Engineer: The target is a two-component system response regulator from unclassified Nitrospirota, possibly a single domain of it.

Target sequence: MASDKDHSILIVDDEESICLLYQAELDDRGYSVRVQTDGTRAMEDIERFHPDLVILDIKMPGADGLEILDHIKSRFPDIDVILNSAYGSFRNEASARKADGYVIKSSDMTDLLKTIEKVLA

Starting minibinder: MRVTFRDGRYEMAGDGVRATFADDPPEMLPAFRRLLQQARGDSLEHRRRLREAMLAFYFEWRAQ

Folding the sequences together gives this model.
């Protein structure tokens, strides 16, 4: 049975090195992964591909991940969202609490991987 | 994985892979791609350790 391999993930993050390394790890774990490094095009990709999960950076040039989260939850409530931020300070904001998970960016992907499994369970 | 800095260039070496690049963000991404390519034949555990080392380097570099 390869049901877990069918989950689709969209990574929205302007840091190309993060996207490359996250994609490689998640690919090895059997996920179908797409990357969007331009936050202003995130909703376009979400509408087009309707991923099961969006891993979403908060601070991007020209785009605000908390605004994108609001749009996703309003228009596609079935799509899970994990906020993946370098900053812990957004965790307690009302808009950030709409997310299905909040993970601090780290060289250790353990928390992100656990949160993905929990959210997609 | 060892990371050294000499003459304006970083060298990342270990576990059968090696990359060097200037202290210049545009060179880092191609170097990361080459490291991942070099590791394609390695075990899953080795590929995961390489990615952890690359993430550790990236976050330390970014914090400077």
């Amino acid at each position: 049975m390869a049901s877990d391999k069918d989950h689709s993930i969209l990574i929205v993050d302007d840091e190309e090195s993060i996207c490359l390394l996250y994609q490689a790890e998640l690919d090895d774990r059997g996920y179908s992964v797409r990357v969007q490094t331009d936050g202003t095009r995130a909703m376009e990709d979400i509408e087009r591909f309707h991923p099961d999960l969006v891993i979403l950076d908060i601070k991007m040039p020209g785009a605000d991940g908390l605004e994108i989260l609001d749009h996703i939850k309003s228009r596609f409530p079935d799509i899970d969202v994990i906020l993946n931020s370098a900053y812990g300070s957004f965790r307690n904001e009302a808009s950030a609490r709409k997310a299905d998970g909040y993970v601090i960016k780290s060289s250790d992907m353990t928390d992100l991987l656990k949160t993905i499994e929990k959210v997609l369970a | 994985m060892r990371v050294t800095f000499r003459d304006g260039r970083y060298e990342m070496a270990g576990d059968g892979v090696r990359a060097t690049f200037a202290d210049d963000p545009p060179e880092m991404l191609p170097a990361f791609r080459r490291l991942l390519q070099q590791a394609r034949g390695d075990s899953l555990e080795h590929r995961r350790r390489l990615r952890e080392a690359m993430l550790a380097f990236y976050f330390e570099w970014r914090a400077q």

Analyst: Every structure and outcome here is computed, and none is measured.

Engineer: The first mutant has Arg51 to Glu and Met54 to Glu, in the binder's second helix. Arg51 touches target Ala24 and forms salt bridges with Glu25 and Asp28; Met54 rests on target Leu21. What does this do to affinity?

Analyst: It sharply lowers predicted affinity, and no reliable pose emerges. The new negative charges probably suit neither the acidic residues nor the leucine.

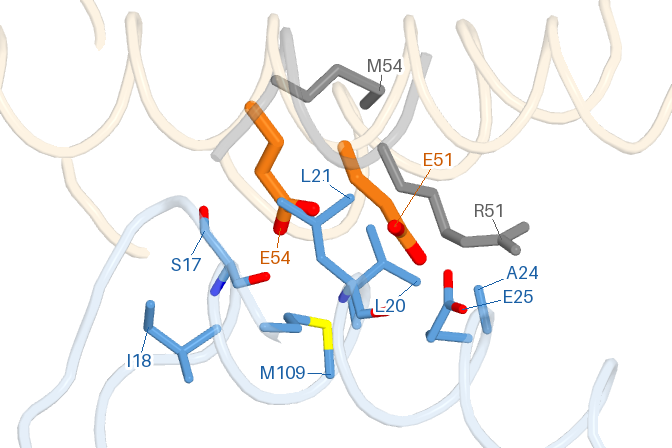
Arg51 to Glu and Met54 to Glu, overlaid on the earlier pose near target Leu21 and Glu25, with old side chains gray, new ones orange and target residues blue. In every panel, a dashed line is a polar contact in that particular model; the text goes by what most predictions agree on, which may be fewer bonds.

Engineer: In the binder's first helix, Arg33 touches target Leu20, and Leu36 touches Leu20 and Leu21. How do Arg33 to Tyr and Leu36 to His alter the interaction?

Analyst: The modelled interaction is diminished. Tyr33 keeps Leu20, but His36 leaves both leucines for target Ala24. Lost hydrophobic cover may be responsible.

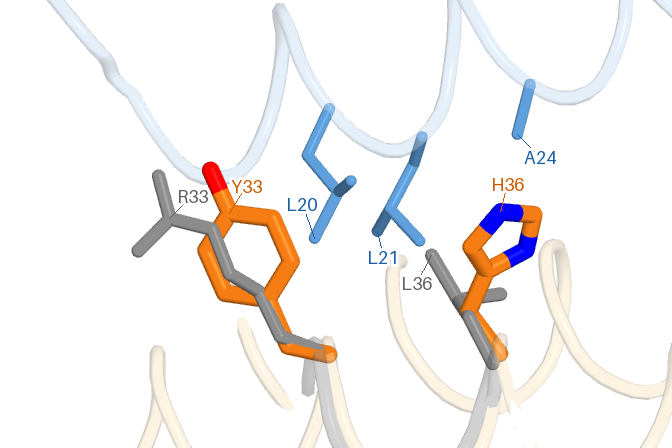
Arg33 to Tyr and Leu36 to His, with target Leu20, Leu21 and Ala24.

Engineer: Phe59, in the second helix, lies against target Ile18 and the Lys105 to Ser107 loop. Say we make Phe59 to Gln. Gain, loss or no real change?

Analyst: A predicted loss. Gln59 touches target Ser106 and hydrogen-bonds to the Ser107 backbone, but a polar amide seems a poor substitute for a hydrophobic group here.

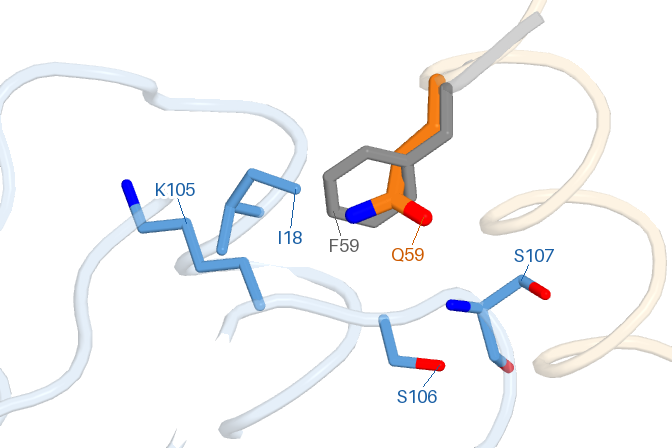
Phe59 to Gln, with target Ile18 and Lys105 to Ser107.

Engineer: Leu44, in the same helix, touches target Asp28. Does binding get worse or better with Leu44 to Ile plus Phe59 to Ser?

Analyst: Much worse, most likely; the model cannot place the binder confidently. A small, polar serine may serve 59 badly, though the isoleucine could contribute.

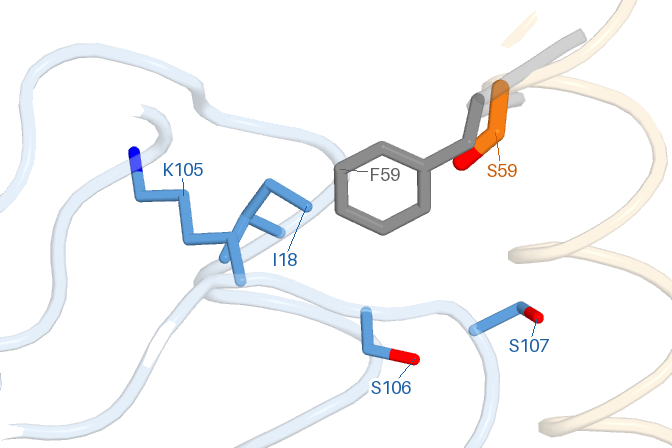
Phe59 to Ser, overlaid on the earlier pose near target Ile18 and Ser106.

Engineer: Also in that helix, Leu55 sits among target Leu21, Tyr22, Ser107 and Met109, and Arg62 pairs with target Glu15. Would Leu55 to Phe with Arg62 to Thr give me a better binder?

Analyst: No, a far worse one is predicted. Phe55 keeps those neighbors and adds Ile18, while Thr62 has no stable contact. Crowding or the missing salt bridge could explain it.

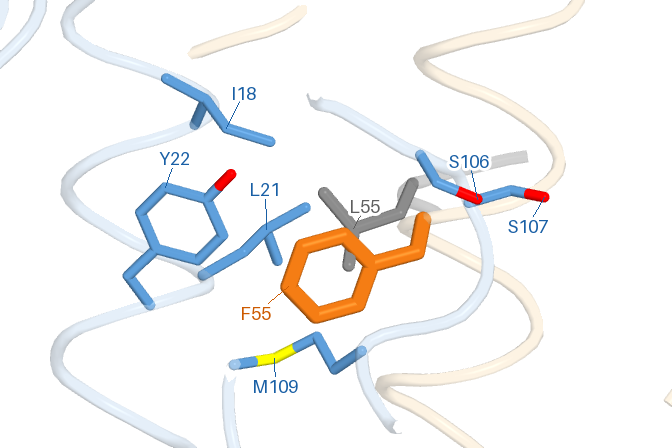
Leu55 to Phe, with target Ile18, Leu21, Tyr22 and Met109.

Engineer: Should the second-helix replacements Glu52 to Asn and Tyr58 to Asn go into affinity maturation? Glu52 is near target Asp108; Tyr58 hydrogen-bonds to target Glu15 and covers Ser17 and Ile18.

Analyst: No; they are predicted to undermine binding. Asn52 grazes target Ser107, and Asn58 only hydrogen-bonds to Ser17. Losing the ring may outweigh any relief of charge repulsion.

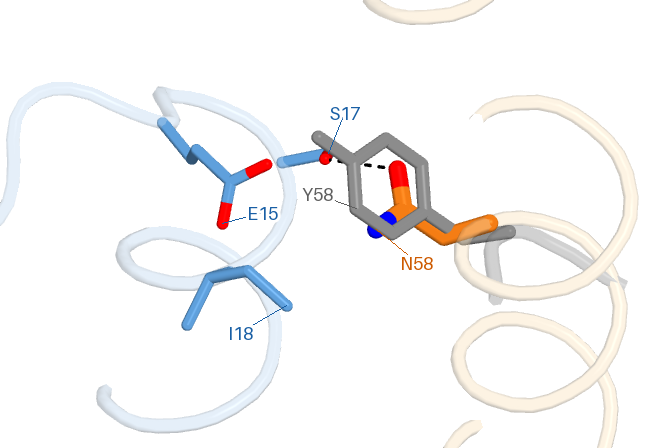
Tyr58 to Asn, with target Glu15, Ser17 and Ile18.

Engineer: What does Arg51 to Ile do to affinity, given that arginine's salt bridges to target Glu25 and Asp28?

Analyst: It raises predicted affinity, making this the running best. Ile51 packs against target Leu21, Ala24 and Glu25. Binder Arg48 gains a salt bridge to target Asp108 and a hydrogen bond to Thr110, and binder Glu52 bonds to the target's Met109 backbone. Compact hydrophobic packing and these new bonds apparently outweigh the lost pairings.

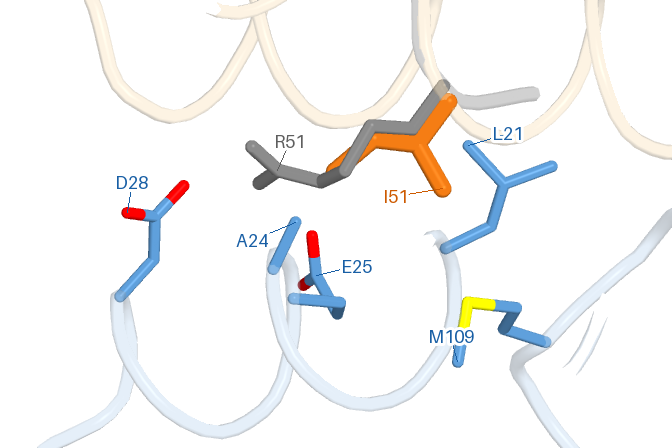
Arg51 to Ile, with target Leu21, Ala24, Glu25 and Asp28.

Engineer: How does Phe59 to Leu alter the interaction, where the ring meets target Ile18 and the Ser106 loop?

Analyst: The predicted strength is about the same, so Phe59 stays. Leu59 touches only target Ser106, suggesting that hydrophobic character matters more here than the ring's reach.

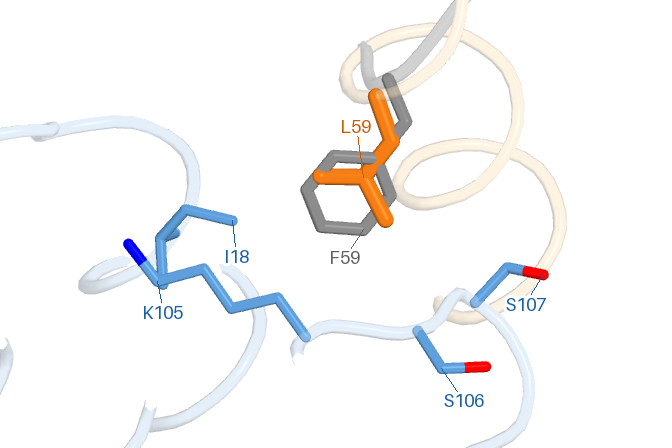
Phe59 to Leu, with target Ile18 and Lys105 to Ser107.

Engineer: Binder Leu36 now touches target Leu20 and Ala24, while second-helix Arg48 engages target Glu25, Asp108 and Thr110. Gain, loss or no change from Leu36 to Gln and Arg48 to Tyr?

Analyst: A large predicted loss, with no dependable pose. The mutant removes both a hydrophobic side chain and a salt-bridging charge, and either could matter.

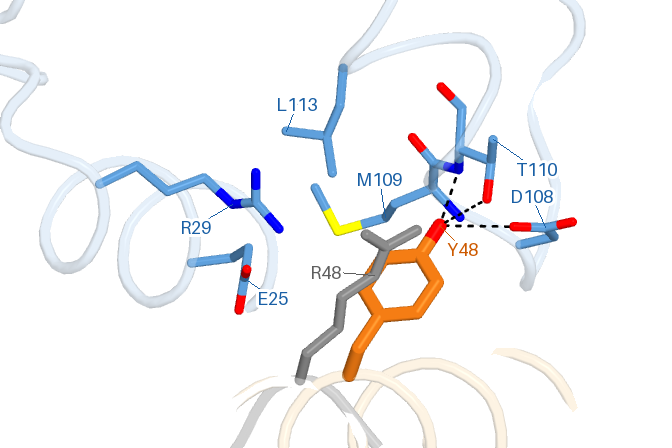
Arg48 to Tyr, with target Glu25, Asp108 and Thr110.

Engineer: Is binding worse or better with Arg34 to Glu and Ile51 to Arg? First-helix Arg34 has no lasting contact; Ile51 covers target Leu21, Ala24 and Glu25.

Analyst: Worse, by the prediction. Arg51 regains its salt bridges but leaves Leu21, and binder Arg48 loses target Asp108. Glu34 makes no steady contact, so the reversal at 51 is the likelier cause.

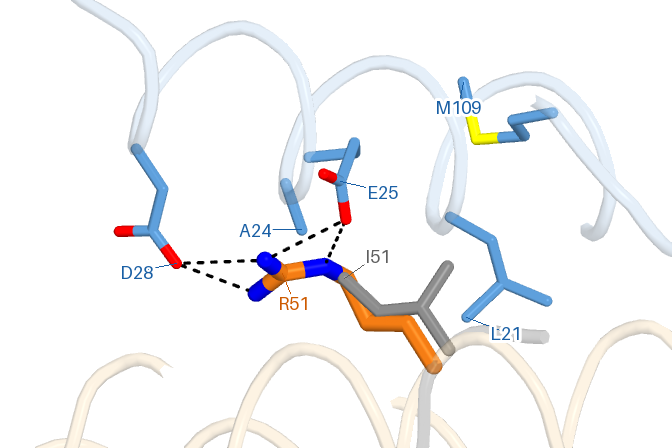
Ile51 to Arg, with target Leu21, Glu25 and Asp28.

Engineer: First-helix Leu29 rests on target Glu16 and Leu20. Would Leu29 to Gln, with Ile51 to Phe beside target Leu21, give me a better binder?

Analyst: No, the prediction is far worse, and the pose is uncertain. Glutamine may be too polar, or phenylalanine too bulky.

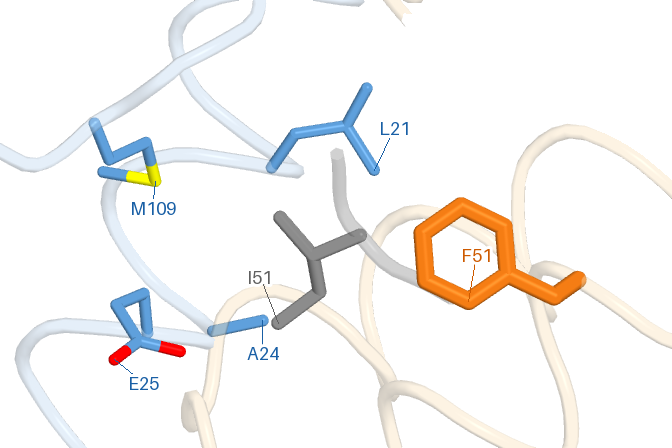
Ile51 to Phe, overlaid on the earlier pose near target Leu21, Ala24 and Glu25.

Engineer: Should Arg48 to Gln and Tyr58 to Ala go into maturation? The arginine pairs with target Asp108, and the tyrosine covers Glu15, Ser17 and Ile18.

Analyst: No; predicted binding falls steeply. Gln48 only brushes target Glu25 and Arg29, Ala58 loses contact, and binder Glu52 releases the target's Met109 backbone. Both ends of the helix seem to lose their hold.

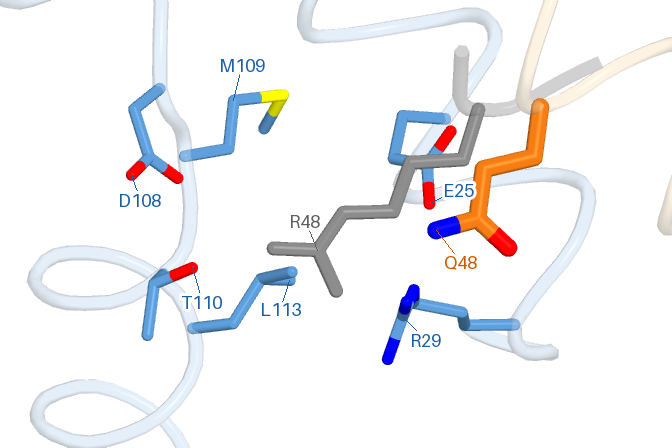
Arg48 to Gln, with target Glu25, Arg29, Asp108 and Thr110.

Engineer: What do Arg33 to Ile and Leu36 to His do to affinity? Both existing residues touch target Leu20.

Analyst: They lower it in the model. His36 keeps target Ala24 and hydrogen-bonds to Asp28, but neither replacement reaches Leu20. Uncovering that leucine may be the cost.

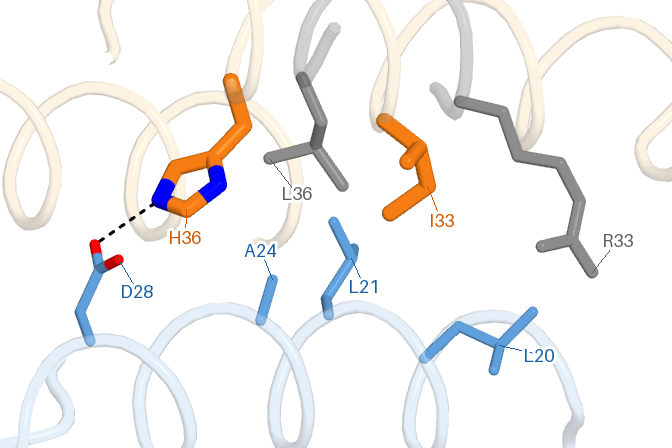
Arg33 to Ile and Leu36 to His, with target Leu20, Ala24 and Asp28.

Engineer: Binder Leu29 meets target Glu16 and Leu20, and nearby Phe32 meets Ser17 and Leu21. How do Leu29 to Lys and Phe32 to His alter the interaction?

Analyst: The predicted interaction is greatly diminished, with no trustworthy placement. Polar groups probably match the target's leucines poorly.

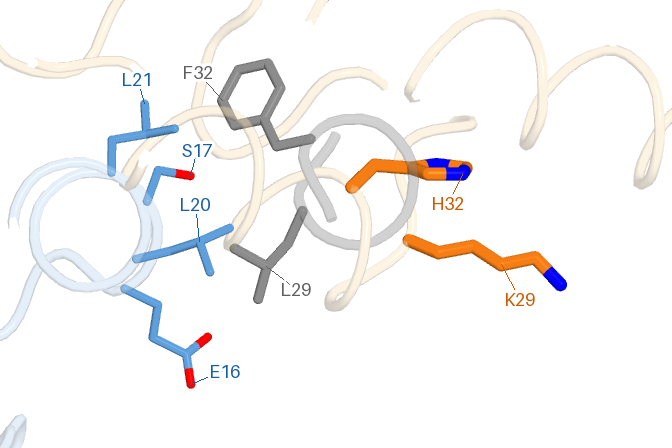
Leu29 to Lys and Phe32 to His, overlaid on the earlier pose near target Leu20 and Leu21.

Engineer: Say we combine Leu29 to Met, beside target Leu20, with Arg47 to Val. Second-helix Arg47 pairs with target Asp28. Gain, loss or neither?

Analyst: A large computed loss. Met29 keeps the leucine's contacts and adds target Ser17, while Val47 scarcely reaches Asp28. The missing salt bridge is the likelier cause, though it isn't isolated.

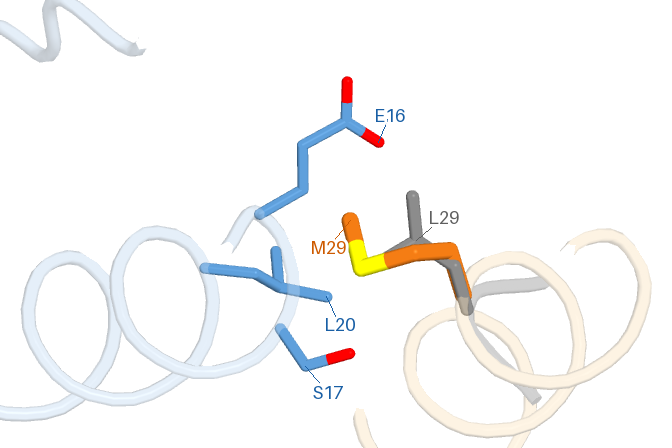
Leu29 to Met, with target Glu16, Ser17 and Leu20.

Engineer: Binder Pro26, in the first helix, and Trp61, in the second, have no steady target contact. Worse or better with Pro26 to Glu and Trp61 to Arg?

Analyst: Better, the model predicts, and this becomes the running best. Neither new residue engages the target. Binder Leu29 gains target Ser17 and binder Arg62 packs less against Glu15, which doesn't explain the improvement.

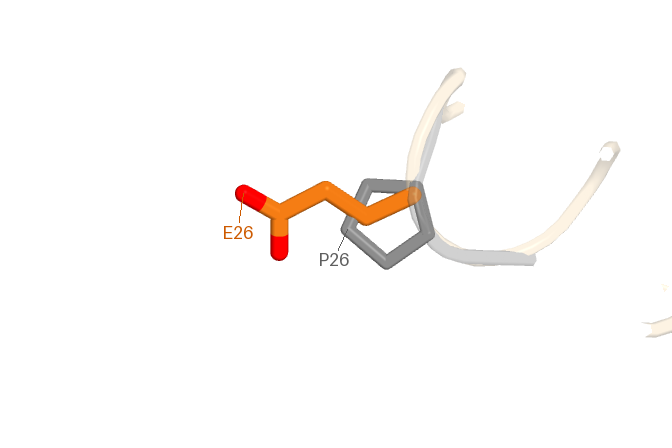
Pro26 to Glu, with no target residue close enough to draw.

Engineer: Would Leu44 to Asn with Phe59 to Leu give me a better binder? Leu44 touches target Asp28, and Phe59 spans Ile18 and the Ser106 loop.

Analyst: Yes, a better one is predicted, and it becomes the running best. Asn44 adds a hydrogen bond to the target's Asp28 backbone, while Leu59 keeps only Ser106. Leu59 was neutral earlier, which points toward Asn44, but that replacement is never tried alone.

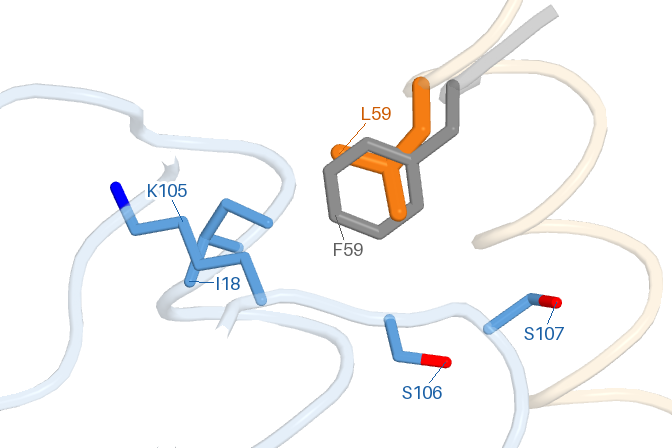
Phe59 to Leu, with target Ile18 and Lys105 to Ser107.

Engineer: Should Arg49 to Val and Met54 to Ala go into maturation? In the second helix, Arg49 has no stable contact and Met54 touches target Leu21.

Analyst: No; they are expected to undermine binding severely. Ala54 still touches Leu21, and Val49 engages nothing. The contacts leave this unexplained, though thinner packing or a less stable helix is possible.

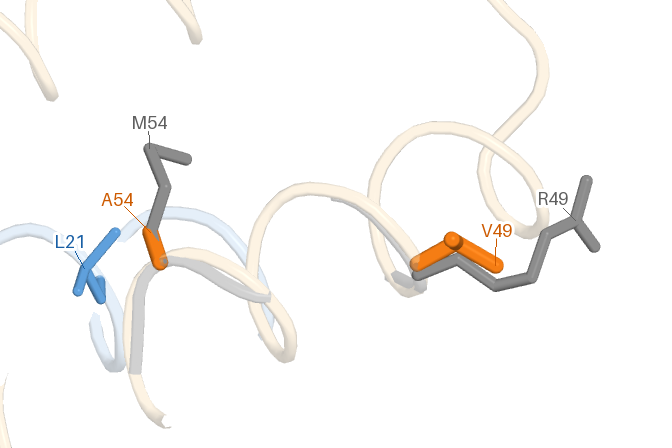
Arg49 to Val and Met54 to Ala, with target Leu21.

Engineer: Which design is best overall?

Analyst: The one carrying Pro26 to Glu, Leu44 to Asn, Arg51 to Ile, Phe59 to Leu and Trp61 to Arg. It has a confident modelled interface and is predicted to bind far better than the start.

Final sequence: MRVTFRDGRYEMAGDGVRATFADDPEEMLPAFRRLLQQARGDSNEHRRRLIEAMLAFYLERRAQ

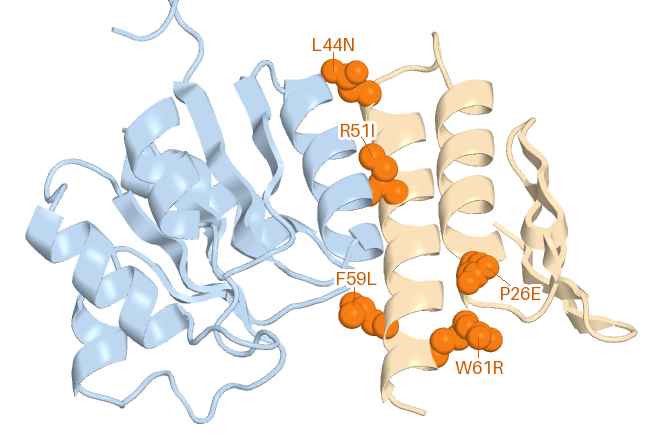
The final complex, with the target pale blue, the binder pale orange and changed side chains as orange spheres.

Engineer: What does this target want from a binder?

Analyst: The predictions favor hydrophobic cover around target Leu20 and Leu21, from binder Leu29, Phe32, Leu36, Ile51, Met54 and Leu55. They also favor Tyr58 over target Ile18, and leucine or phenylalanine at binder position 59. Around that patch, binder Arg47, Arg48 and Arg62 pair with target Asp28, Asp108 and Glu15, and binder Asn44 bonds to the target's backbone.

They disfavor polar replacements in the hydrophobic patch, shrinking binder residues 54 or 58, and removing those arginines. Most of that evidence comes from paired replacements; the clearest single-position preferences are isoleucine over arginine at 51 and a hydrophobic side chain at 59.